Redesigning a minibinder against an EthD domain-containing protein

The target was an EthD domain-containing protein from Pseudomonadota.

Target sequence: MIKRISLLYKKDGMSVEEFRAHWRNVHAPIASRMPELRSYVQQDVVTELGLLGAGMAVDELPDGIAELTYDDEATSKASLASPEGKAAVADLKNFCRTLRTYVVTVRPIL

Starting binder sequence: SEFDNLSDEQKMKVAAAVSAYVDSEGTAAAESYLRDTLAEVGLSDEEAAIEWYESLSPEEQKAFYDAFIDKFGGV

Co-folded model of the target and the binder:
């Protein structure tokens, strides 16, 4: 089981409310159609906490965090390469100026 | 064409945007994505981008999109 974790950064001049509305009402129906997607979770960023450490460059904070779950990495790539995946990628530019994505493995503790 | 001089990373981004535009049959969202992607690489001719992409073999088109997903893929 793997996840694709995307940090989303809203377009300049877009309000947080406009970003969240597009993400939930327009993007979510598009992205939900991607094949082999086991779970899709949208996470609105509520609060940034301070850095525990020092000497780290300050990165811009994401406005949202998306979590996509797949059986494996090959399945996730095929899902994103589908027509539905391409439609989801195309819609990103309507509400995001950029994003950063991590592919992660999961170790359940609880 | 001017697209042949793009870096591999830039080609991946342009190929992905054109692929989405063609597959959607030119929706406003896909056109906006293509326009913004071209501007990012210092270009603006959407028709030339489509012609460049369509001049690629199906294997080359797939290779660029797979590489785009490997390097940037998120939704």
């Amino acid at each position: 089981m793997i996840k694709r974790i995307s940090l989303l950064y809203k377009k300049d001049g877009m309000s947080v409310e406009e970003f969240r509305a597009h993400w939930r009402n327009v993007h979510a129906p598009i992205a939900s159609r991607m094949p082999e997607l086991r779970s899709y979770v949208q996470q609105d960023v509520v609060t940034e906490l301070g850095l525990l450490g020092a000497g780290m460059a300050v990165d811009e904070l994401p406005d949202g965090i998306a979590e996509l779950t797949y059986d494996d990495e090959a399945t996730s790539k095929a899902s994103l390469a589908s027509p539905e995946g391409k439609a989801a990628v195309a819609d990103l530019k309507n509400f995001c100026r950029t994003l950063r994505t991590y592919v992660v493995t999961v170790r359940p503790i609880l | 064409s001017e697209f042949d001089n793009l870096s591999d990373e830039q080609k991946m981004k342009v190929a992905a945007a054109v692929s989405a535009y063609v597959d959607s049959e030119g929706t406003a969202a896909a056109e906006s994505y293509l326009r913004d992607t071209l501007a990012e690489v210092g270009l603006s001719d959407e028709e030339a981008a489509i012609e460049w992409y369509e001049s690629l073999s199906p294997e080359e088109q797939k290779a660029f999109y797979d590489a785009f997903i490997d390097k940037f893929g998120g939704v």

All structures and changes in binding described here were predicted by computation, and none was confirmed by measurement.

The first round tried D23W in the binder's first helix, where D23 formed a salt bridge with target K86. Predicted binding was reduced, and the starting design remained the incumbent. The variant could not be placed reliably on the target. Tryptophan is bulky and uncharged, so the loss of the charge pair was a likely cause.

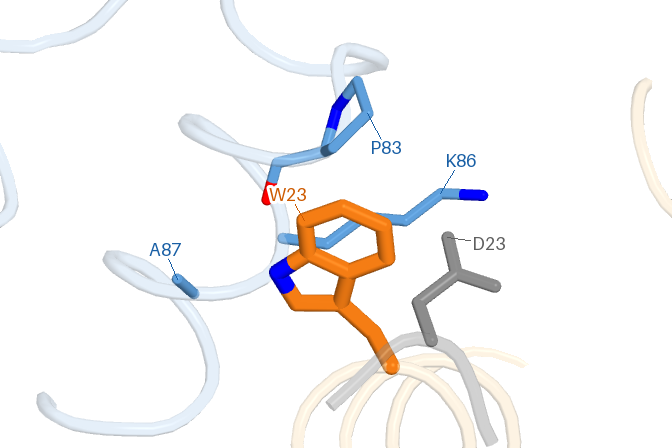
D23W near target P83, K86 and A87, with the old side chain in gray, the new one in orange and target residues in blue. The close-ups each come from a single predicted structure, whose polar contacts are dashed; the description keeps to bonds found in a majority of the models.

Round two made the swap I69V in the fourth helix, where I69 rested against target K77 and L80. Predicted binding was essentially unchanged, and isoleucine stayed. Valine reached the same residues, suggesting that a slightly shorter branched side chain could do the same work.

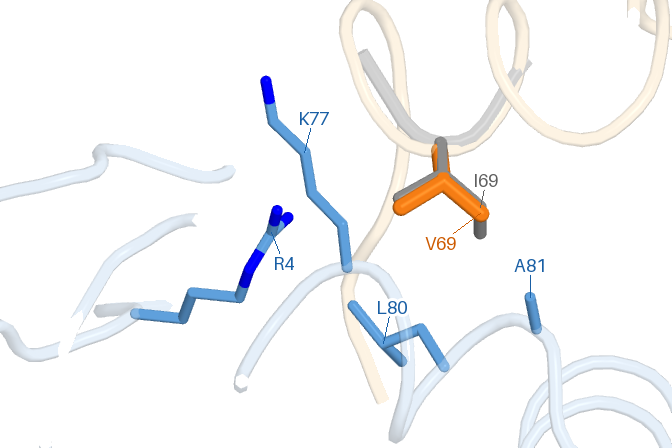
I69V beside target R4, K77, L80 and A81.

Round three tested A29T in the second helix, at an alanine that only grazed target A90 and N94. Predicted binding improved, and the variant became the incumbent. T29 lay against target A90 and D91, probably because its larger side chain spanned a gap. Elsewhere, binder I69 gained contact with target A81, and the backbone of binder V75 formed a hydrogen bond with target H27.

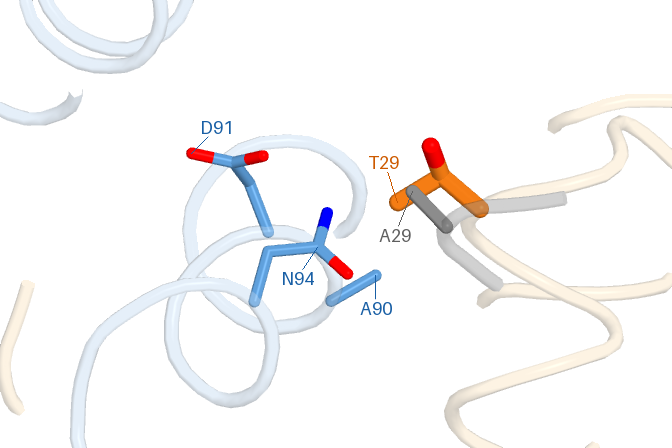
A29T with target A90, D91 and N94.

In round four, Y33A replaced a second-helix tyrosine that lay across target V89, A90 and K93. The swap reduced predicted binding and was dropped. No dependable model of the complex emerged, but alanine presumably could not cover the nonpolar surface that the ring had buried.

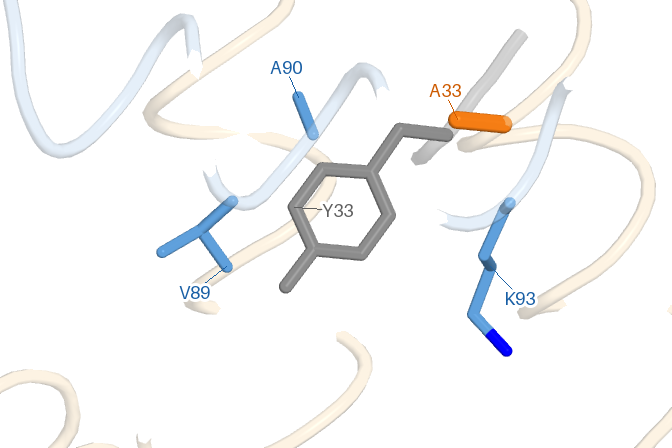
Y33A opposite target V89, A90 and K93.

Round five combined D23R and T29I. D23 leaned on target K86 and paired with its charge, while T29 contacted target A90 and D91. Predicted binding was greatly reduced, and the incumbent stood. The variant's position on the target was uncertain. Arginine may have repelled the lysine, and isoleucine may have suited the target aspartate poorly, but their effects could not be separated.

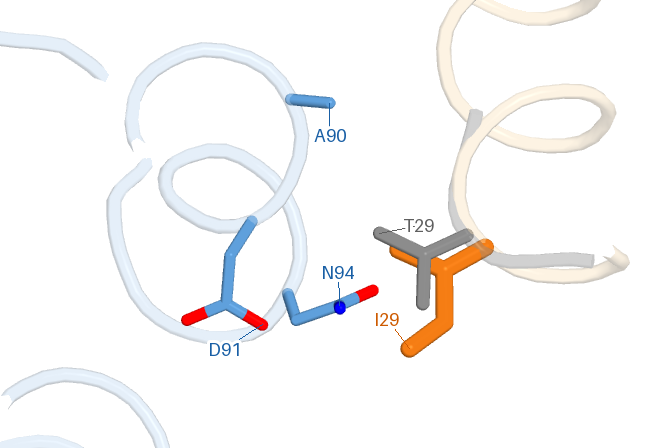
T29I near target A90, D91 and N94, with the variant laid onto the earlier design's pose.

Round six introduced A20L at a first-helix alanine touching target K86. This left predicted binding about unchanged, so alanine was retained. Leucine reached target V89 and A90 as well as K86, and binder D70 settled against target K77 and away from the like charge of target E73. However, binder S19 and I69 lost packing against target K86 and A81, respectively. The gains and losses may have cancelled.

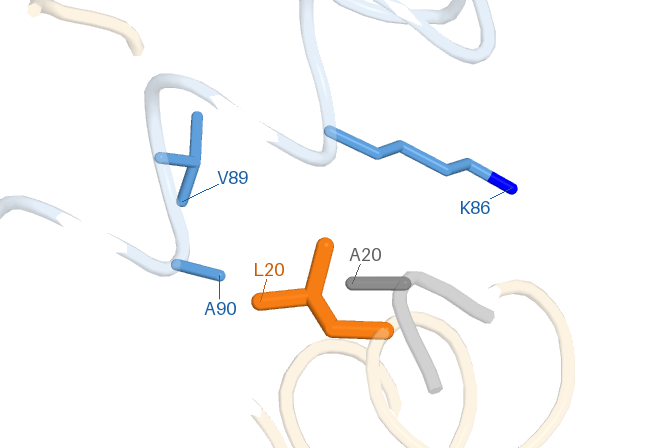
A20L alongside target K86, V89 and A90.

Round seven paired Y33L with F68Y. Y33 covered target V89, A90 and K93, and binder F68 met the same V89 from the fourth helix. Predicted binding was sharply reduced, and neither swap was kept. With no trustworthy bound structure, the cause remained open: leucine removed a flat ring, while tyrosine added a polar hydroxyl near a hydrophobic contact.

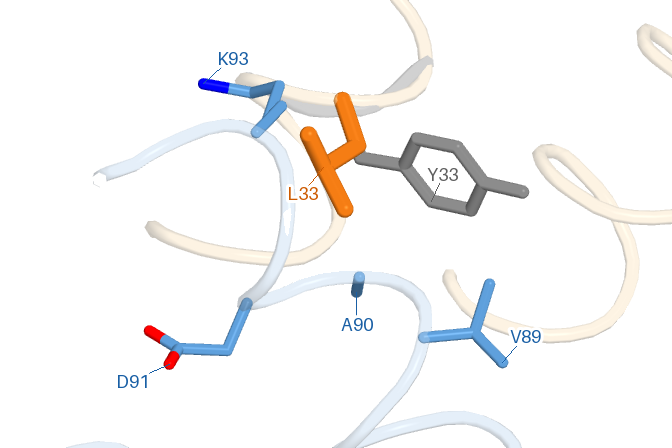
Y33L near target V89, A90, D91 and K93, with the variant superimposed on the earlier design's pose.

In round eight, Y33H alone altered the ring over target V89, A90 and K93. Predicted binding was greatly reduced, so tyrosine stayed. The complex could not be modelled with confidence. Histidine is smaller and more polar than tyrosine, and probably made a poor partner for this largely nonpolar patch.

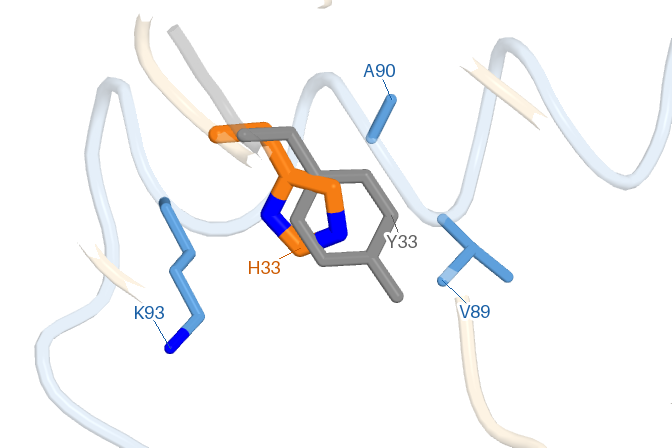
Y33H facing target V89, A90 and K93.

Round nine brought together T27D and A30S. Binder T27 sat in a loop without lasting target contact, and A30, in the second helix, just brushed target A90. Predicted binding improved, and both swaps were carried forward. D27 still made no regular contact, S30 still only brushed A90, and binder S19 lost its packing against target K86. These contacts did not explain the gain.

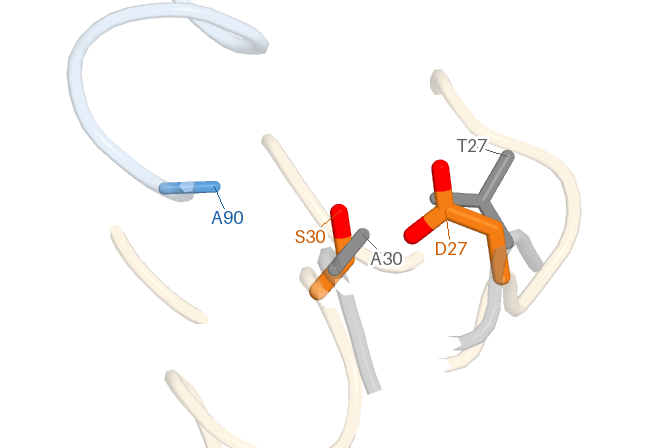
A30S and T27D, shown with target A90.

Round ten tried E46T in the third helix, at a glutamate that had no consistent contact with the target. The swap improved predicted binding and joined the incumbent. Threonine did not engage the target either, so the interface offered no explanation.

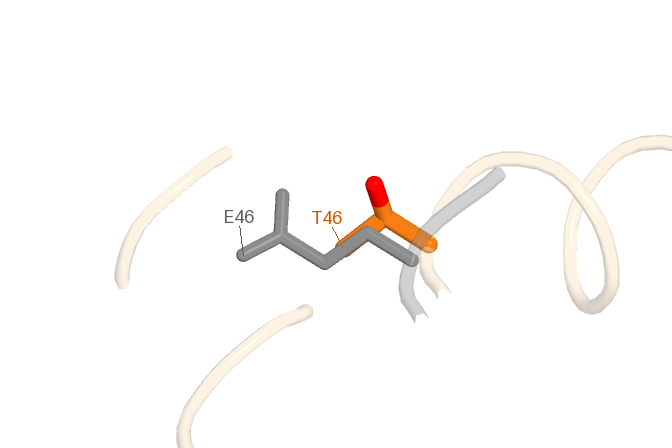
E46T, with no target residue close enough to be drawn.

Round eleven tested Y33W at the tyrosine spanning target V89, A90 and K93. Predicted binding was reduced, and the incumbent was kept. Tryptophan held the same partners, and binder T29 gained a hydrogen bond to target N94. However, binder V75 lost its backbone hydrogen bond to target H27, and binder D70 came near the like charge of target E73. The larger ring may have shifted how the binder sat.

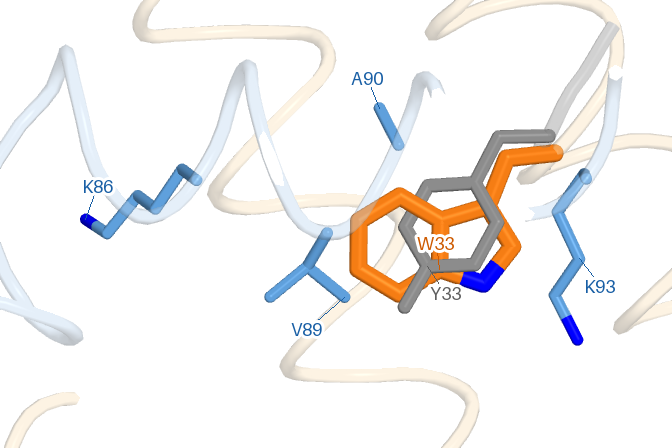
Y33W among target K86, V89, A90 and K93.

Round twelve combined S30A and T37L in the second helix, where S30 lightly touched target A90 and T37 grazed target K93. A large reduction in predicted binding followed, and both swaps were discarded. The restored alanine kept its faint contact, while L37 made no stable one. Such small differences did not account for the loss, and neither swap could be blamed alone.

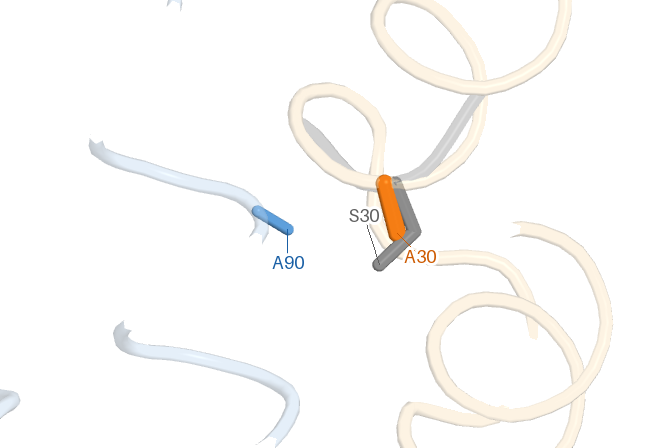
S30A next to target A90.

In round thirteen, G74E changed a glycine in the binder's terminal loop that skimmed target S6, V89, L92, L99 and T101. Predicted binding was greatly reduced, and glycine remained. No reliable placement was found. Glutamate probably brought bulk and charge into a confined, mostly nonpolar space, and the loop may also have needed glycine's backbone freedom.

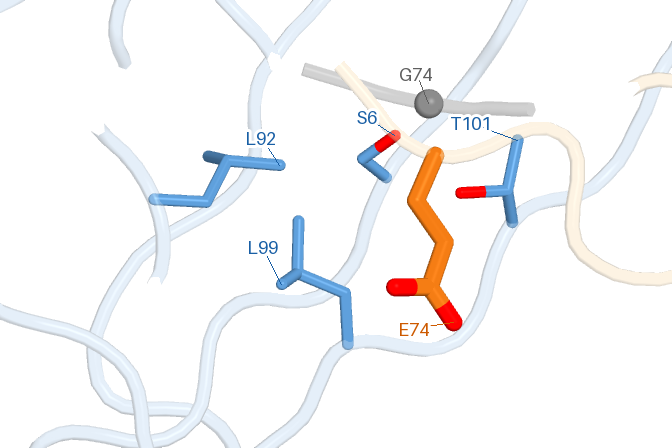
G74E with target S6, L92, L99 and T101.

Round fourteen made A20S and D23M together. Both original residues rested on target K86, with D23 also supplying a salt bridge. The pair strongly reduced predicted binding and was set aside. S20 formed a hydrogen bond to the backbone of K86, M23 lay against target P83, and binder D70 approached target E73. Loss of the salt bridge was a plausible contributor, shared with the other D23 variants, though it was not isolated here.

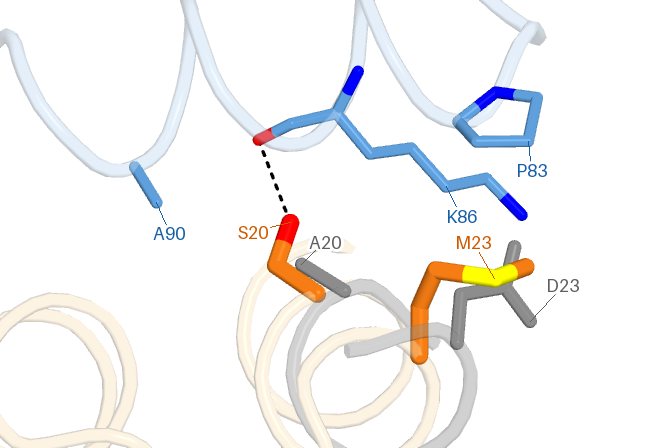
D23M and A20S near target P83, K86 and A90.

Round fifteen paired E40Q with V75I. Binder E40 formed a salt bridge with target K93, while the terminal V75 nestled among target M34, L68, L80, A88 and V89 and hydrogen-bonded through its backbone to target H27. Predicted binding was reduced, leaving the incumbent in place. Q40 lost the bridge. I75 kept the hydrophobic partners but pressed against H27 without the hydrogen bond. Either lost polar interaction could have mattered.

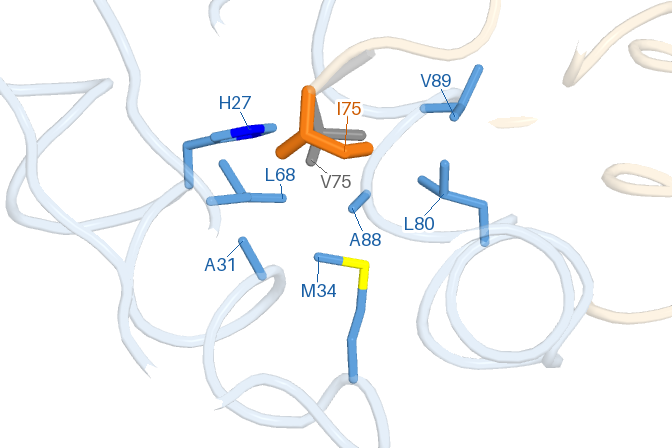
V75I amid target H27, M34, L68, L80, A88 and V89.

Round sixteen tried S30K with I69Y. S30 had marginal contact with target A90, and I69 sat against target K77, L80 and A81. Predicted binding was greatly reduced, and neither swap was adopted. The bound arrangement was uncertain. Both replacements were larger, so crowding at either site was possible.

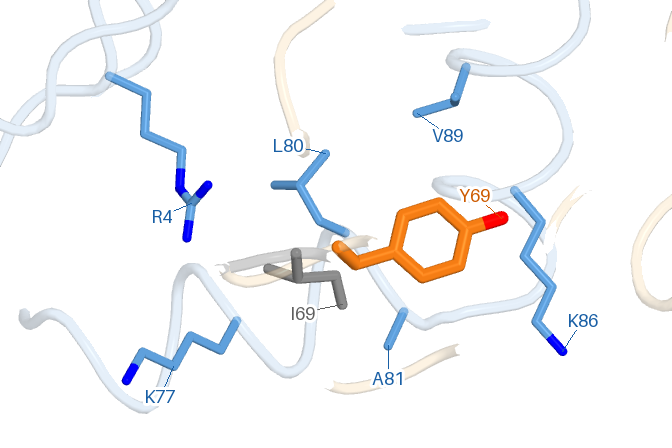
I69Y with target R4, K77, L80, A81, K86 and V89.

Round seventeen combined S32N and Y65L. S32, in the second helix, had no persistent target contact. Y65, in the fourth, hydrogen-bonded to the backbone of target L80 and leaned on target A81 and K86. Predicted binding improved, making this variant the incumbent. N32 remained unengaged and L65 only grazed K86, but binder D36 now rested against target K93. The binder may have settled more favorably despite losing the tyrosine's contacts, although neither swap could be credited alone.

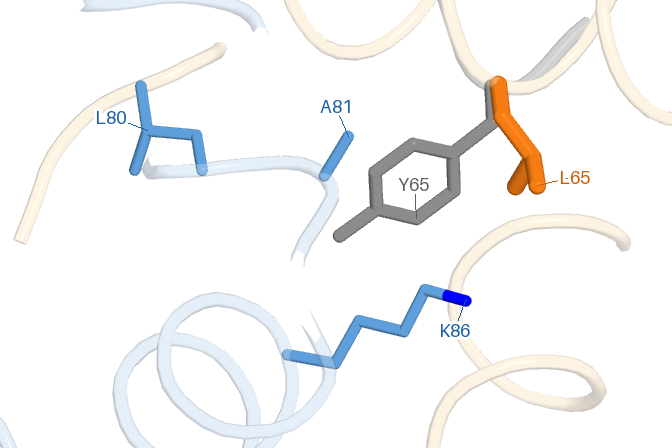
Y65L beside target L80, A81 and K86.

Round eighteen tested Y33F and D36P in the second helix, where Y33 covered target V89, A90 and K93, and D36 also touched K93. Predicted binding was sharply reduced, and the incumbent stayed. F33 kept the ring's partners, but P36 lost contact with the target. Binder N32 gained a hydrogen bond to target N94, while binder D23 lost packing against target K86. Proline, which lacks a backbone hydrogen-bond donor, may have distorted the helix, though a role for the missing tyrosine hydroxyl could not be excluded.

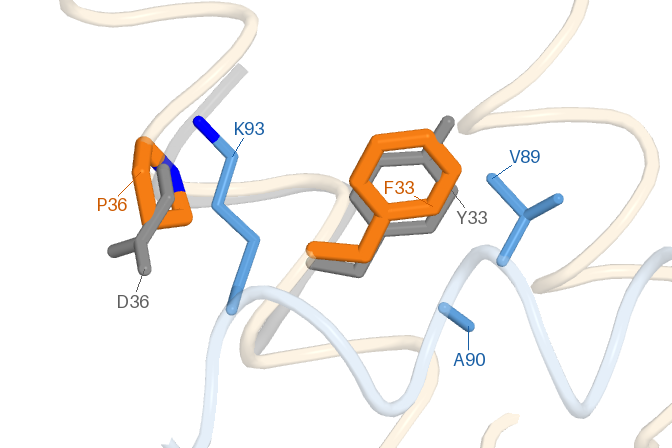
Y33F and D36P opposite target V89, A90 and K93.

The best design overall was the incumbent from round seventeen, carrying T27D, A29T, A30S, S32N, E46T and Y65L. Its predicted binding was greatly improved over the start, and its interface was modelled with confidence.

Final binder sequence: SEFDNLSDEQKMKVAAAVSAYVDSEGDATSENYLRDTLAEVGLSDTEAAIEWYESLSPEEQKAFLDAFIDKFGGV

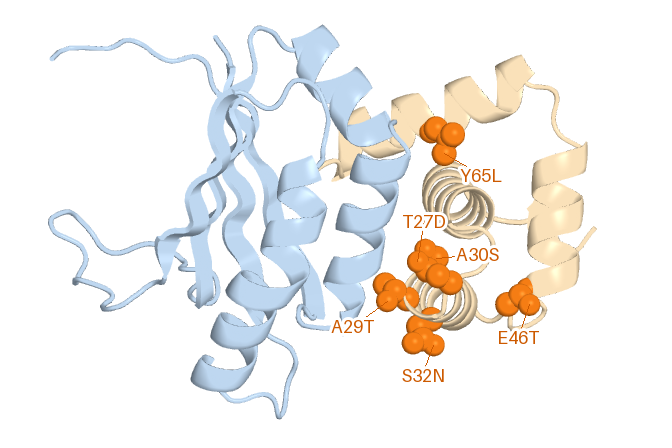
The whole final complex, with the target in pale blue, the binder in pale orange and side chains that differ from the start as orange spheres.

The predictions favored a binder that combined hydrophobic packing with acidic partners for the target's lysines. Binder D23, E40 and D70 paired with target K86, K93 and K77, respectively, with binder S19 and A20 also contacting K86 and binder D36 contacting K93. Tyrosine was preferred at binder position 33 over target V89, A90 and K93, supported by binder F68. Threonine served better than alanine at position 29, and either isoleucine or valine suited position 69. In the terminal loop, the favored design kept glycine at 74, valine at 75 among the target's hydrophobic residues, and backbone hydrogen bonds from binder G73 and V75 to target R4 and H27. Tyrosine at 65 was dispensable, at least alongside S32N, while the gains from T27D with A30S and from E46T had no evident basis in contacts.

The predictions argued most directly against replacing binder Y33 with a smaller, more polar or bulkier residue, putting glutamate at 74, or giving up the acid at 23. Paired swaps also suggested caution with proline in the second helix, large side chains at 30 and 69, and loss of the charge at 40.